# Minibinder designs against a Burkholderia lytic transglycosylase

Target, a lytic transglycosylase from Burkholderia (possibly a single domain): MNISSRPIGMFVLLMLLSGRPSIALASCWSEAAAQYDVDPILLKAIGWHESRGWSGAKGPVLPDGNRAIGVMQINTVHLPTLMRAGIRREDLLDACTSEKVGAWVLANCIKQFGPTWKAVGCYNTGPASSNVAAQLRYVRSVQRYYAAYQRDAAREQQK

Starting minibinder: MSEDFDKALELLDMDAEELIERLVEEAEENPNIEIVLAVAAVAEEQDPESAETFRKLKARLES

This is the structural model for those sequences.
């Protein structure tokens, strides 16, 4: 355990300790889900729908100037809040960071709509949208991936 | 609200012929037909063989 009294800050220390890009490539679905008390299988299903697992994914620039970034397709509308927490735009290309931010977005939707599929629709459209058709399309796609990942998890438990 | 959304998801799992009949029934029972129209719109996109039928149903319900 290092004995630093934090003169520079945690960022410098973490960089010196991490050392391996493989952590940046590693998935942290379970950790992200646990941090925000969401279902990790659901979170992974959303990620597959959004980016097919590609951490470098970038959506088109929308009419309001925002775009979606990373494996969880985080809308840059969240950047003011994220930057106050030390998360920059380029950090959203990091898979684990994107997964944690995506879990936070989903958790906010669940707080508003309950643990329901409407909350998953909210992940796609935002909480204020009345576009029910878009939400239905999105949720049906996520449900298919969710069912597939649930089957995979069941097989892993059986070996 | 959330109950209506979950029902809409269940409806989209039906075959097209059954869904058309069910959507007419839902429109008669549901004061807010926005959900029914949304289901019809999604079904129109996802079932090319029945798309015209769903389009006509949407138009009927919107009138």

All structures and changes in binding described here were predicted by computation, and none was checked by measurement.

## 1. p.Leu9Phe + p.Glu34Phe

p.Leu9Phe + p.Glu34Phe was likely a major setback, and the starting design remained the baseline. Leu9, in the binder's first helix, had nestled against target Trp117, Leu136, Val139 and Arg140, while Glu34, in the third helix, only grazed target Ser130 and Val132. The variant could not be placed reliably on the target. A rigid ring may have fitted poorly in the leucine's space, but either swap could have been responsible.

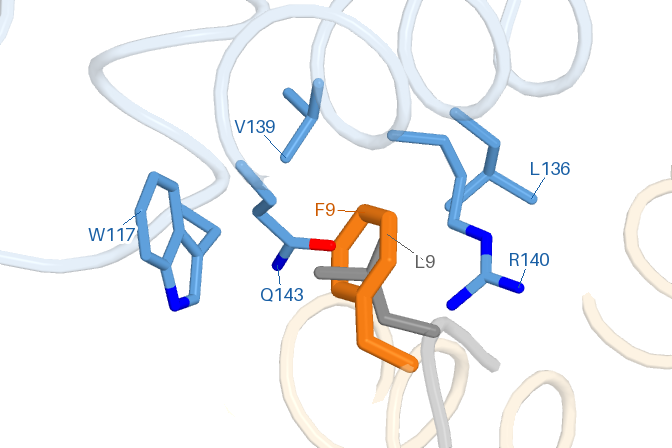
p.Leu9Phe beside target Trp117, Leu136, Val139 and Arg140, with the old side chain gray, the new one orange and target residues blue. In every panel, a dashed line is a polar contact in that particular model; some don't hold up in repeat predictions, and the text doesn't count them.

## 2. p.Val24Lys

The predicted effect of p.Val24Lys was stronger binding, and this design became the baseline. Position 24 lay in the binder's second helix, where neither valine nor lysine made lasting contact with the target. The contacts therefore did not explain the gain.

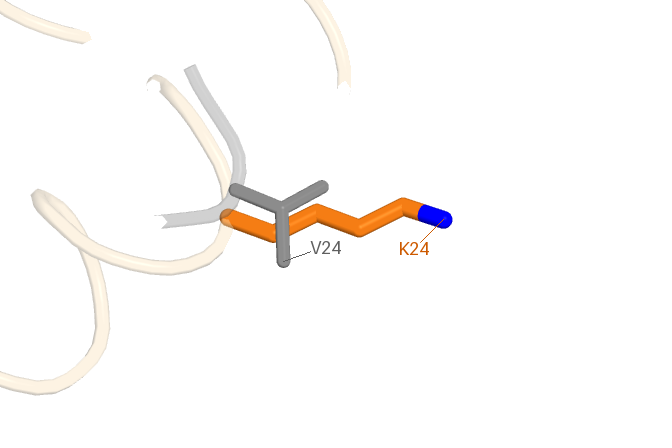
p.Val24Lys, with no target residue near enough to be drawn.

## 3. p.Leu12Arg + p.Asp13Glu

In the prediction, p.Leu12Arg + p.Asp13Glu seemed to hurt binding badly, and both swaps were dropped. In the first helix, binder Leu12 had rested on target Leu136 and Arg140 and hydrogen-bonded to that arginine through its backbone. Binder Asp13 had formed a salt bridge with the same arginine. No dependable binding mode emerged for the variant. Replacing a hydrophobic side chain with a positive one beside target Arg140 was a plausible cause, though the longer acid might also have contributed.

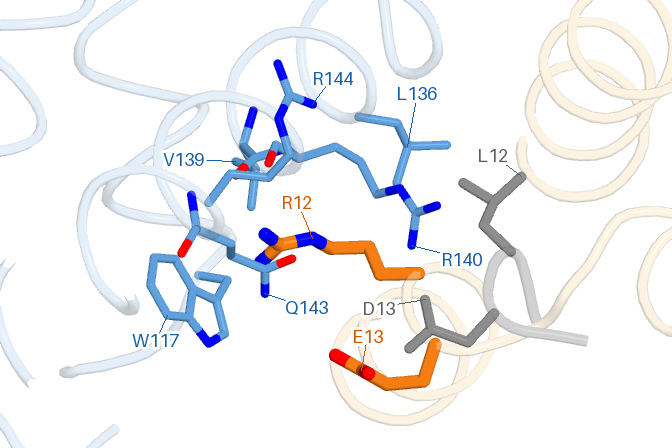
p.Leu12Arg + p.Asp13Glu laid onto the earlier design's pose, with target Leu136, Arg140 and Arg144 among the residues drawn.

## 4. p.Phe5Trp + p.Gln46Ser

p.Phe5Trp + p.Gln46Ser was predicted to be highly unfavorable for binding and was not kept. Binder Phe5, in the first helix, had lain against target Trp117, Lys118, Val132, Gln135, Leu136 and Val139. Tryptophan kept that footprint except for Val132. In the third helix, binder Gln46 had hydrogen-bonded to target Arg140, which the shorter serine hardly reached. Poorer ring fit and the missing hydrogen bond could each have mattered.

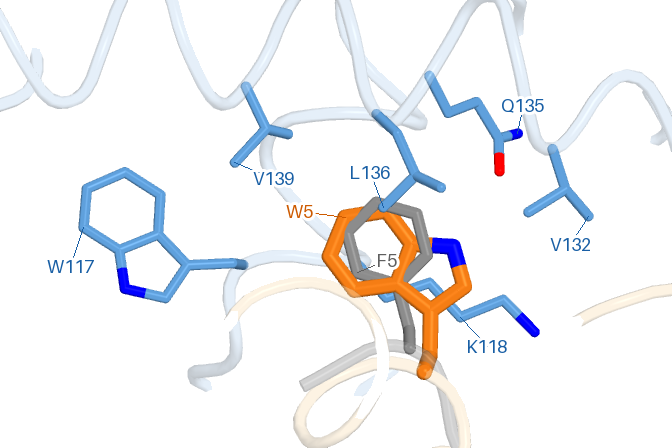
p.Phe5Trp among target Trp117, Lys118, Val132, Gln135, Leu136 and Val139.

## 5. p.Asp6Ile + p.Glu45Arg

According to the structural model, p.Asp6Ile + p.Glu45Arg sharply decreased binding, so the baseline stood. Binder Asp6, in the first helix, had only brushed target Trp117. Binder Glu45, in the third, had leaned on target Arg137 and formed a salt bridge with it. The variant's position on the target was uncertain. Reversing the charge at 45 would be expected to turn attraction into repulsion, but its cost could not be separated from that of the isoleucine.

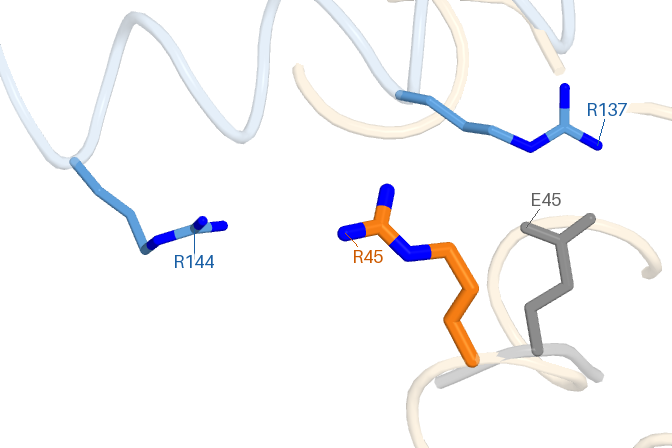
p.Glu45Arg laid onto the earlier design's pose, near target Arg137 and Arg144.

## 6. p.Ala8Lys

For the p.Ala8Lys variant, expected binding was far weaker than the baseline's, and the swap was discarded. The methyl group of binder Ala8, in the first helix, had sat against target Leu136. With lysine there, no convincing complex was obtained. This swap was made alone, and it suggested that a long, charged side chain did not suit this hydrophobic spot.

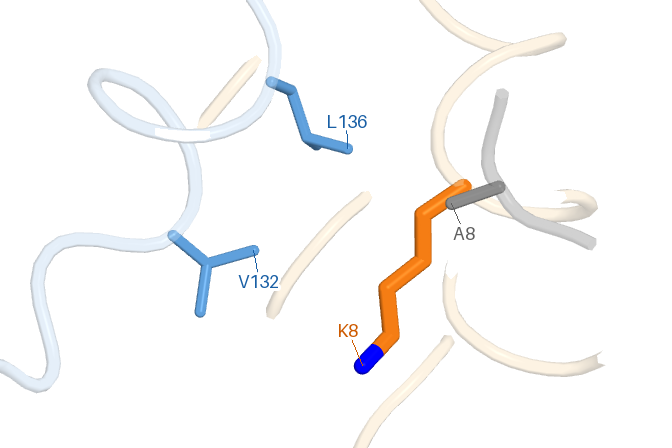
p.Ala8Lys near target Val132 and Leu136.

## 7. p.Ser2Phe + p.Val42Leu

p.Ser2Phe + p.Val42Leu was likely a severe setback and was not carried forward. Binder Ser2, in the N-terminal loop, had touched target Thr116, whereas phenylalanine found no steady partner. Leu42, in the binder's third helix, met target Ala133, Leu136 and Arg137 just as valine had.

Elsewhere, binder Ala8 and Leu12 lost their hold on target Leu136, and Leu12 lost its backbone hydrogen bond to target Arg140. Binder Asp6 gained packing on target Trp117 and hydrogen bonds to the backbone of Trp117 and Lys118. One of the larger side chains may have tilted the first helix, trading central packing for contacts at the edge.

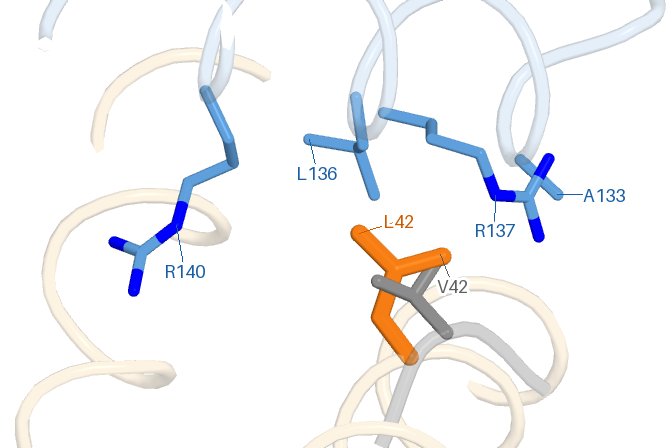
p.Val42Leu beside target Ala133, Leu136, Arg137 and Arg140.

## 8. p.Asp6Glu

With p.Asp6Glu, binding was predicted to get neither stronger nor weaker, so the baseline kept its aspartate. The longer glutamate turned a glancing contact with target Trp117 into packing and a hydrogen bond to that residue's backbone. Meanwhile, binder Ser2 lost its contact with target Thr116, which may have offset the gain.

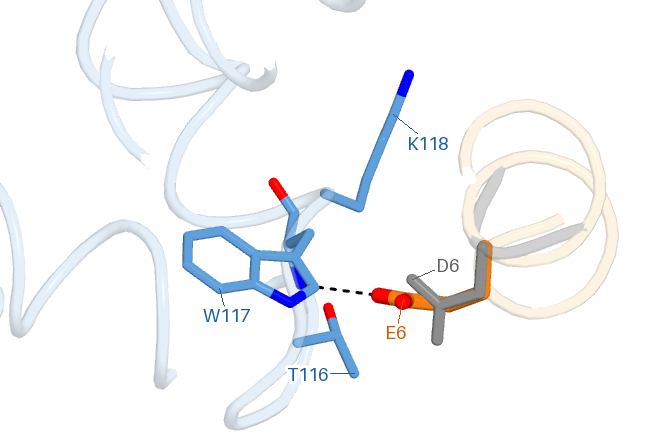
p.Asp6Glu beside target Thr116, Trp117 and Lys118.

## 9. p.Val39Ile + p.Gln46Glu

In the model, p.Val39Ile + p.Gln46Glu seemed to help binding, and both swaps joined Lys24 in the baseline. Position 39, in the binder's third helix, only skimmed target Leu136 as either valine or isoleucine. At binder position 46, a neutral hydrogen bond to target Arg140 gave way to packing and a salt bridge. Adding negative charge without changing reach offered the more evident explanation, although neither swap was tested alone.

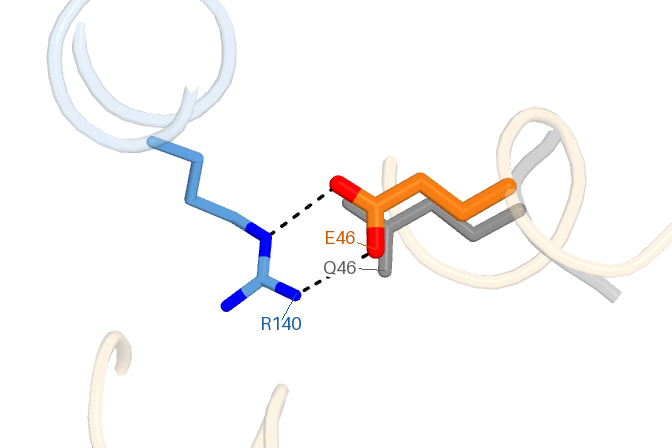
p.Gln46Glu beside target Arg140.

## 10. p.Asp6Ala + p.Glu46Gly

p.Asp6Ala + p.Glu46Gly was computed to be very unfavorable for binding and was set aside. The swaps removed the binder acid that lightly touched target Trp117 and the one paired with target Arg140, and the variant had no well-defined placement. Glycine could not form the salt bridge and may also have loosened the third helix. The alanine's share of the loss remained unknown.

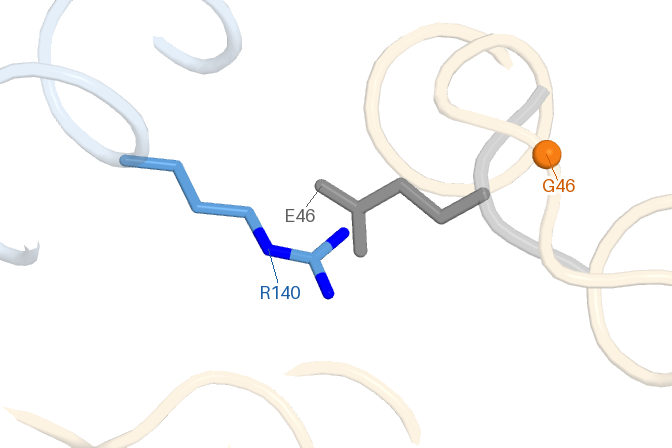
p.Glu46Gly near target Arg140.

## 11. p.Ala41Lys

According to the structural model, p.Ala41Lys left binding essentially unaffected, and it was not adopted. Binder Ala41, in the third helix, had been at the fringe of target Arg137. Lysine brought a like charge close to that arginine, while binder Glu45 stopped packing against it and binder Ser2 lost target Thr116. These changes carried no clear predicted cost, perhaps because the Glu45 salt bridge survived and a peripheral lysine had room to move.

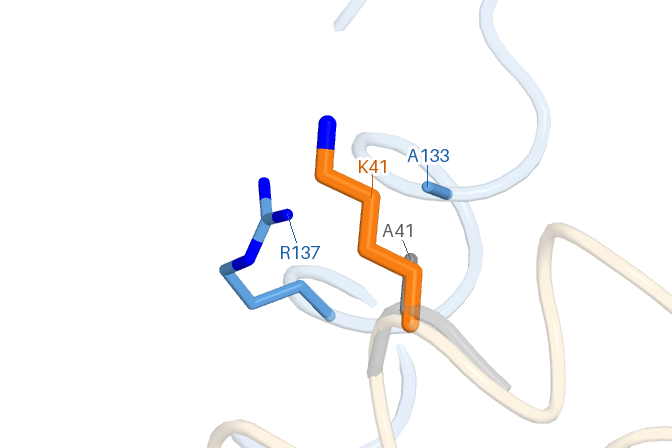
p.Ala41Lys near target Ala133 and Arg137.

## 12. p.Ala8Asn + p.Leu9Trp

For p.Ala8Asn + p.Leu9Trp, expected binding was much weaker than the baseline's, and neither swap was retained. Binder Ala8 and Leu9 had both met target Leu136, with Leu9 also reaching target Trp117, Val139 and Arg140. The model could not settle on a bound arrangement. A polar amide at 8 and a bulky ring at 9 might each have disrupted this packing, consistent with designs 6 and 1.

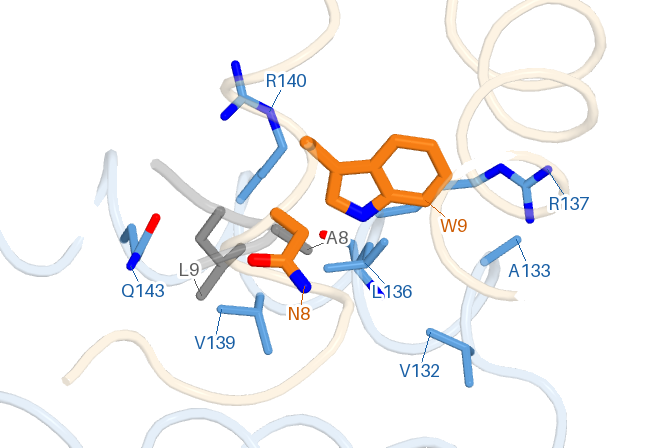
p.Ala8Asn + p.Leu9Trp laid onto the earlier design's pose, near target Val132, Leu136, Val139 and Arg140.

## 13. p.Ser2Val + p.Asp6Glu

p.Ser2Val + p.Asp6Glu was likely an improvement, and the pair entered the baseline. Binder Ser2 had touched target Thr116 and hydrogen-bonded to the backbone of target Phe113, while valine kept no regular contact. Binder Glu6 went well beyond the aspartate's light touch, packing on target Thr116 and Trp117 and hydrogen-bonding to the backbone of Trp117 and Lys118.

A carboxylate is a good acceptor for exposed backbone NH groups, and the extra length probably helped it reach them. Yet the same swap had been predicted neutral in design 8, so the gain may have depended on Val2 or on the swaps adopted since.

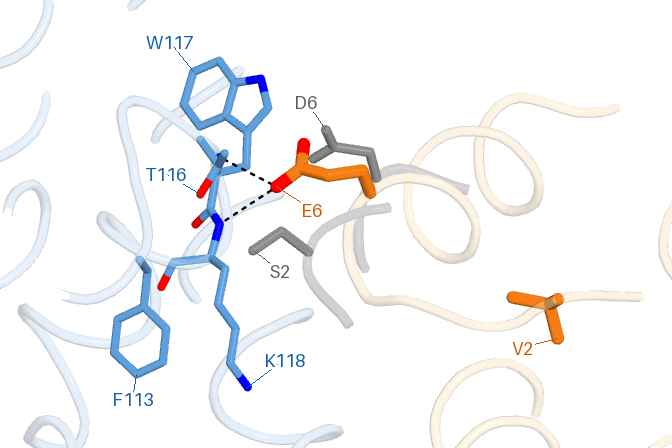
p.Ser2Val + p.Asp6Glu beside target Phe113, Thr116, Trp117 and Lys118.

## 14. p.Phe5Ile + p.Glu45Met

The predicted effect of p.Phe5Ile + p.Glu45Met was far weaker binding, and the baseline was unchanged. Binder Ile5 still met target Lys118, Gln135 and Leu136, but lost Trp117, Val132 and Val139, apparently lacking the ring's breadth. Binder Met45 lay against target Arg137 without the glutamate's salt bridge. Both swaps gave something up, so neither could be singled out.

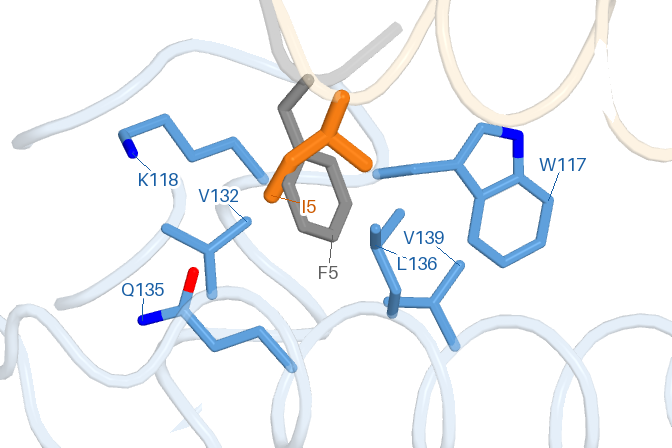
p.Phe5Ile among target Trp117, Lys118, Val132, Gln135, Leu136 and Val139.

## 15. p.Asp13Pro

As modelled, p.Asp13Pro seemed to hurt binding, and it was dropped. The salt bridge from binder position 13 to target Arg140 dwindled to a faint contact, and neighboring Leu12 lost its backbone hydrogen bond to that arginine. New packing of binder Val2 on target Thr116 and Lys118, and of binder Val42 on target Ala133, did not compensate. Proline offered no polar partner for the arginine and may have distorted the local backbone.

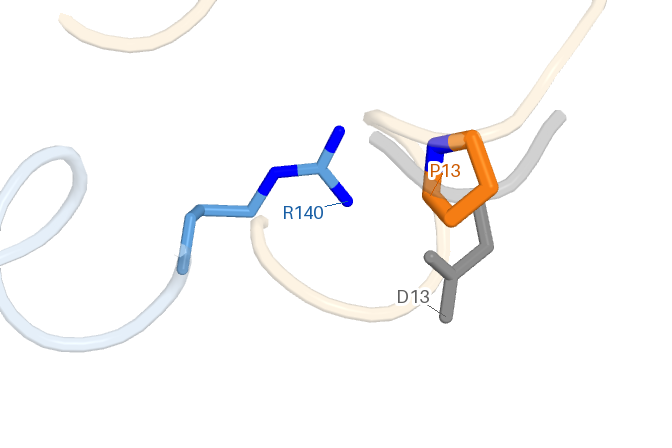
p.Asp13Pro near target Arg140.

## 16. p.Glu6Ile

p.Glu6Ile was predicted to be strongly unfavorable for binding, so the glutamate stayed. Isoleucine lost the packing on target Thr116 and Trp117 and the hydrogen bonds to the backbone of target Trp117 and Lys118. Binder Leu9 also stopped packing on target Arg140, as did binder Glu45 on target Arg137. Binder Val2 gained target Thr116, and binder Val42 gained target Ala133 and Arg137. This isolated swap suggested that position 6 needed a hydrogen-bond acceptor, which a hydrocarbon side chain could not supply.

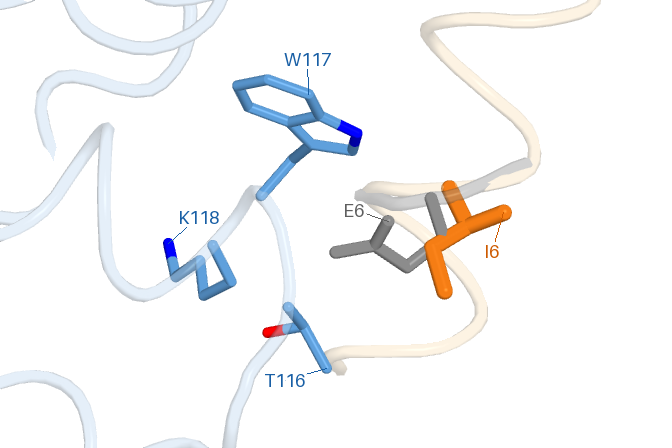
p.Glu6Ile near target Thr116, Trp117 and Lys118.

## 17. p.Asp13Asn

According to the structural model, p.Asp13Asn left binding about the same, and the baseline retained Asp13. Asparagine replaced the salt bridge to target Arg140 with a hydrogen bond. Binder Val2 and Val42 gained the same contacts as in design 15. Set against the proline result, this suggested that a polar contact and an undisturbed backbone mattered more here than charge, at least with binder Glu46 also facing the arginine.

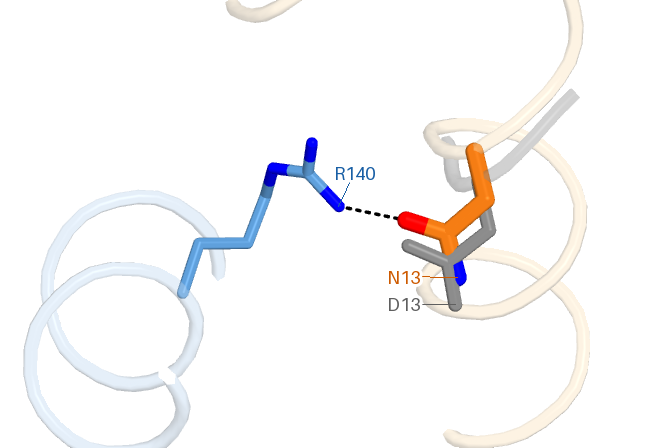
p.Asp13Asn beside target Arg140.

## 18. p.Glu6Asp + p.Glu46Gln

For p.Glu6Asp + p.Glu46Gln, expected binding was weaker than the baseline's, and both glutamates were kept. The shorter binder Asp6 held its packing and hydrogen bond with target Trp117 but lost Thr116 and the Lys118 backbone. Binder Gln46 reduced the salt bridge with target Arg140 to a hydrogen bond. Restoring these starting residues together supported the value of the glutamates as a pair, without showing which mattered more.

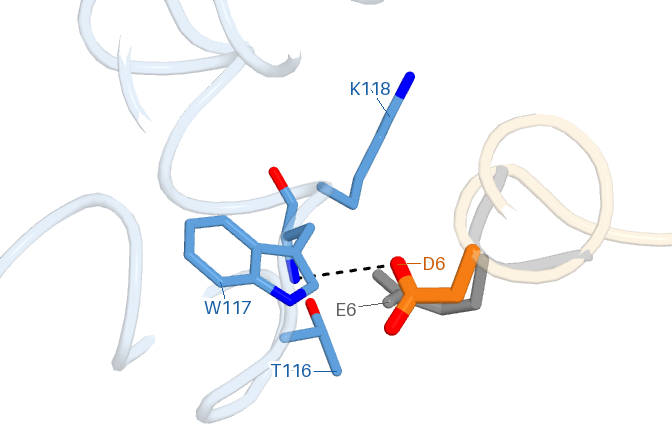
p.Glu6Asp beside target Thr116, Trp117 and Lys118.

## 19. p.Ala41Lys

p.Ala41Lys, now made on the newer baseline, was likely a wash and was left out. Alanine had just brushed target Arg137, whereas lysine lightly touched target Ala133, and binder Val42 gained packing on that same residue. As in design 11, position 41 appeared peripheral enough to tolerate a long, positive side chain.

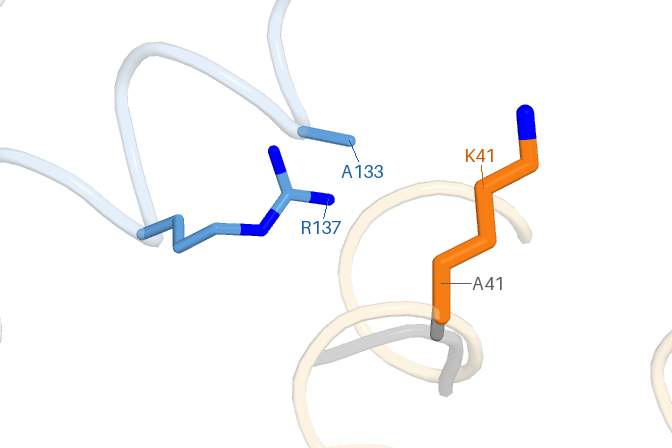
p.Ala41Lys near target Ala133 and Arg137.

## The best design and what the predictions favored

Design 13 was the best overall, carrying p.Ser2Val + p.Asp6Glu + p.Val24Lys + p.Val39Ile + p.Gln46Glu. Its interface was modelled with confidence, and its predicted binding was far stronger than the starting design's.

Final sequence: MVEDFEKALELLDMDAEELIERLKEEAEENPNIEIVLAIAAVAEEEDPESAETFRKLKARLES

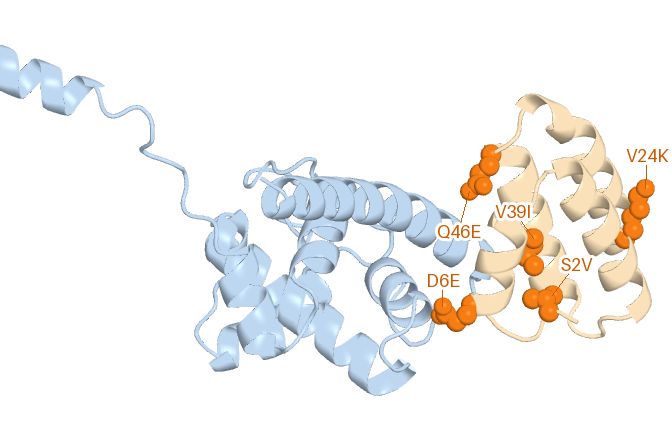
The whole final complex, with the target pale blue, the binder pale orange and side chains that differ from the start as orange spheres.

The predictions favored a closely fitted hydrophobic center over target Trp117, Val132, Leu136 and Val139. The binder supplied it with phenylalanine at 5, a small alanine at 8 and leucines at 9 and 12, supported by Ala38 and Val42. Every design that altered 5, 8, 9, 12 or 42 fared far worse in the model, although only p.Ala8Lys was tested alone.

Around that center, the predictions favored acidic or polar side chains with the right reach: glutamate at binder position 6 for the backbone of target Trp117 and Lys118, glutamate at 45 for target Arg137, and glutamate at 46 for target Arg140. That arginine accepted either aspartate or asparagine at binder position 13. Position 41 tolerated lysine, and Lys24 was predicted to help for reasons the contacts did not reveal.

The clearest things to avoid, on these predictions, were lysine at 8, isoleucine at 6 and proline at 13. Paired swaps also cautioned against extra bulk in the center, a smaller side chain at 5, arginine at 12 or 45, and loss of the acids at 45 and 46.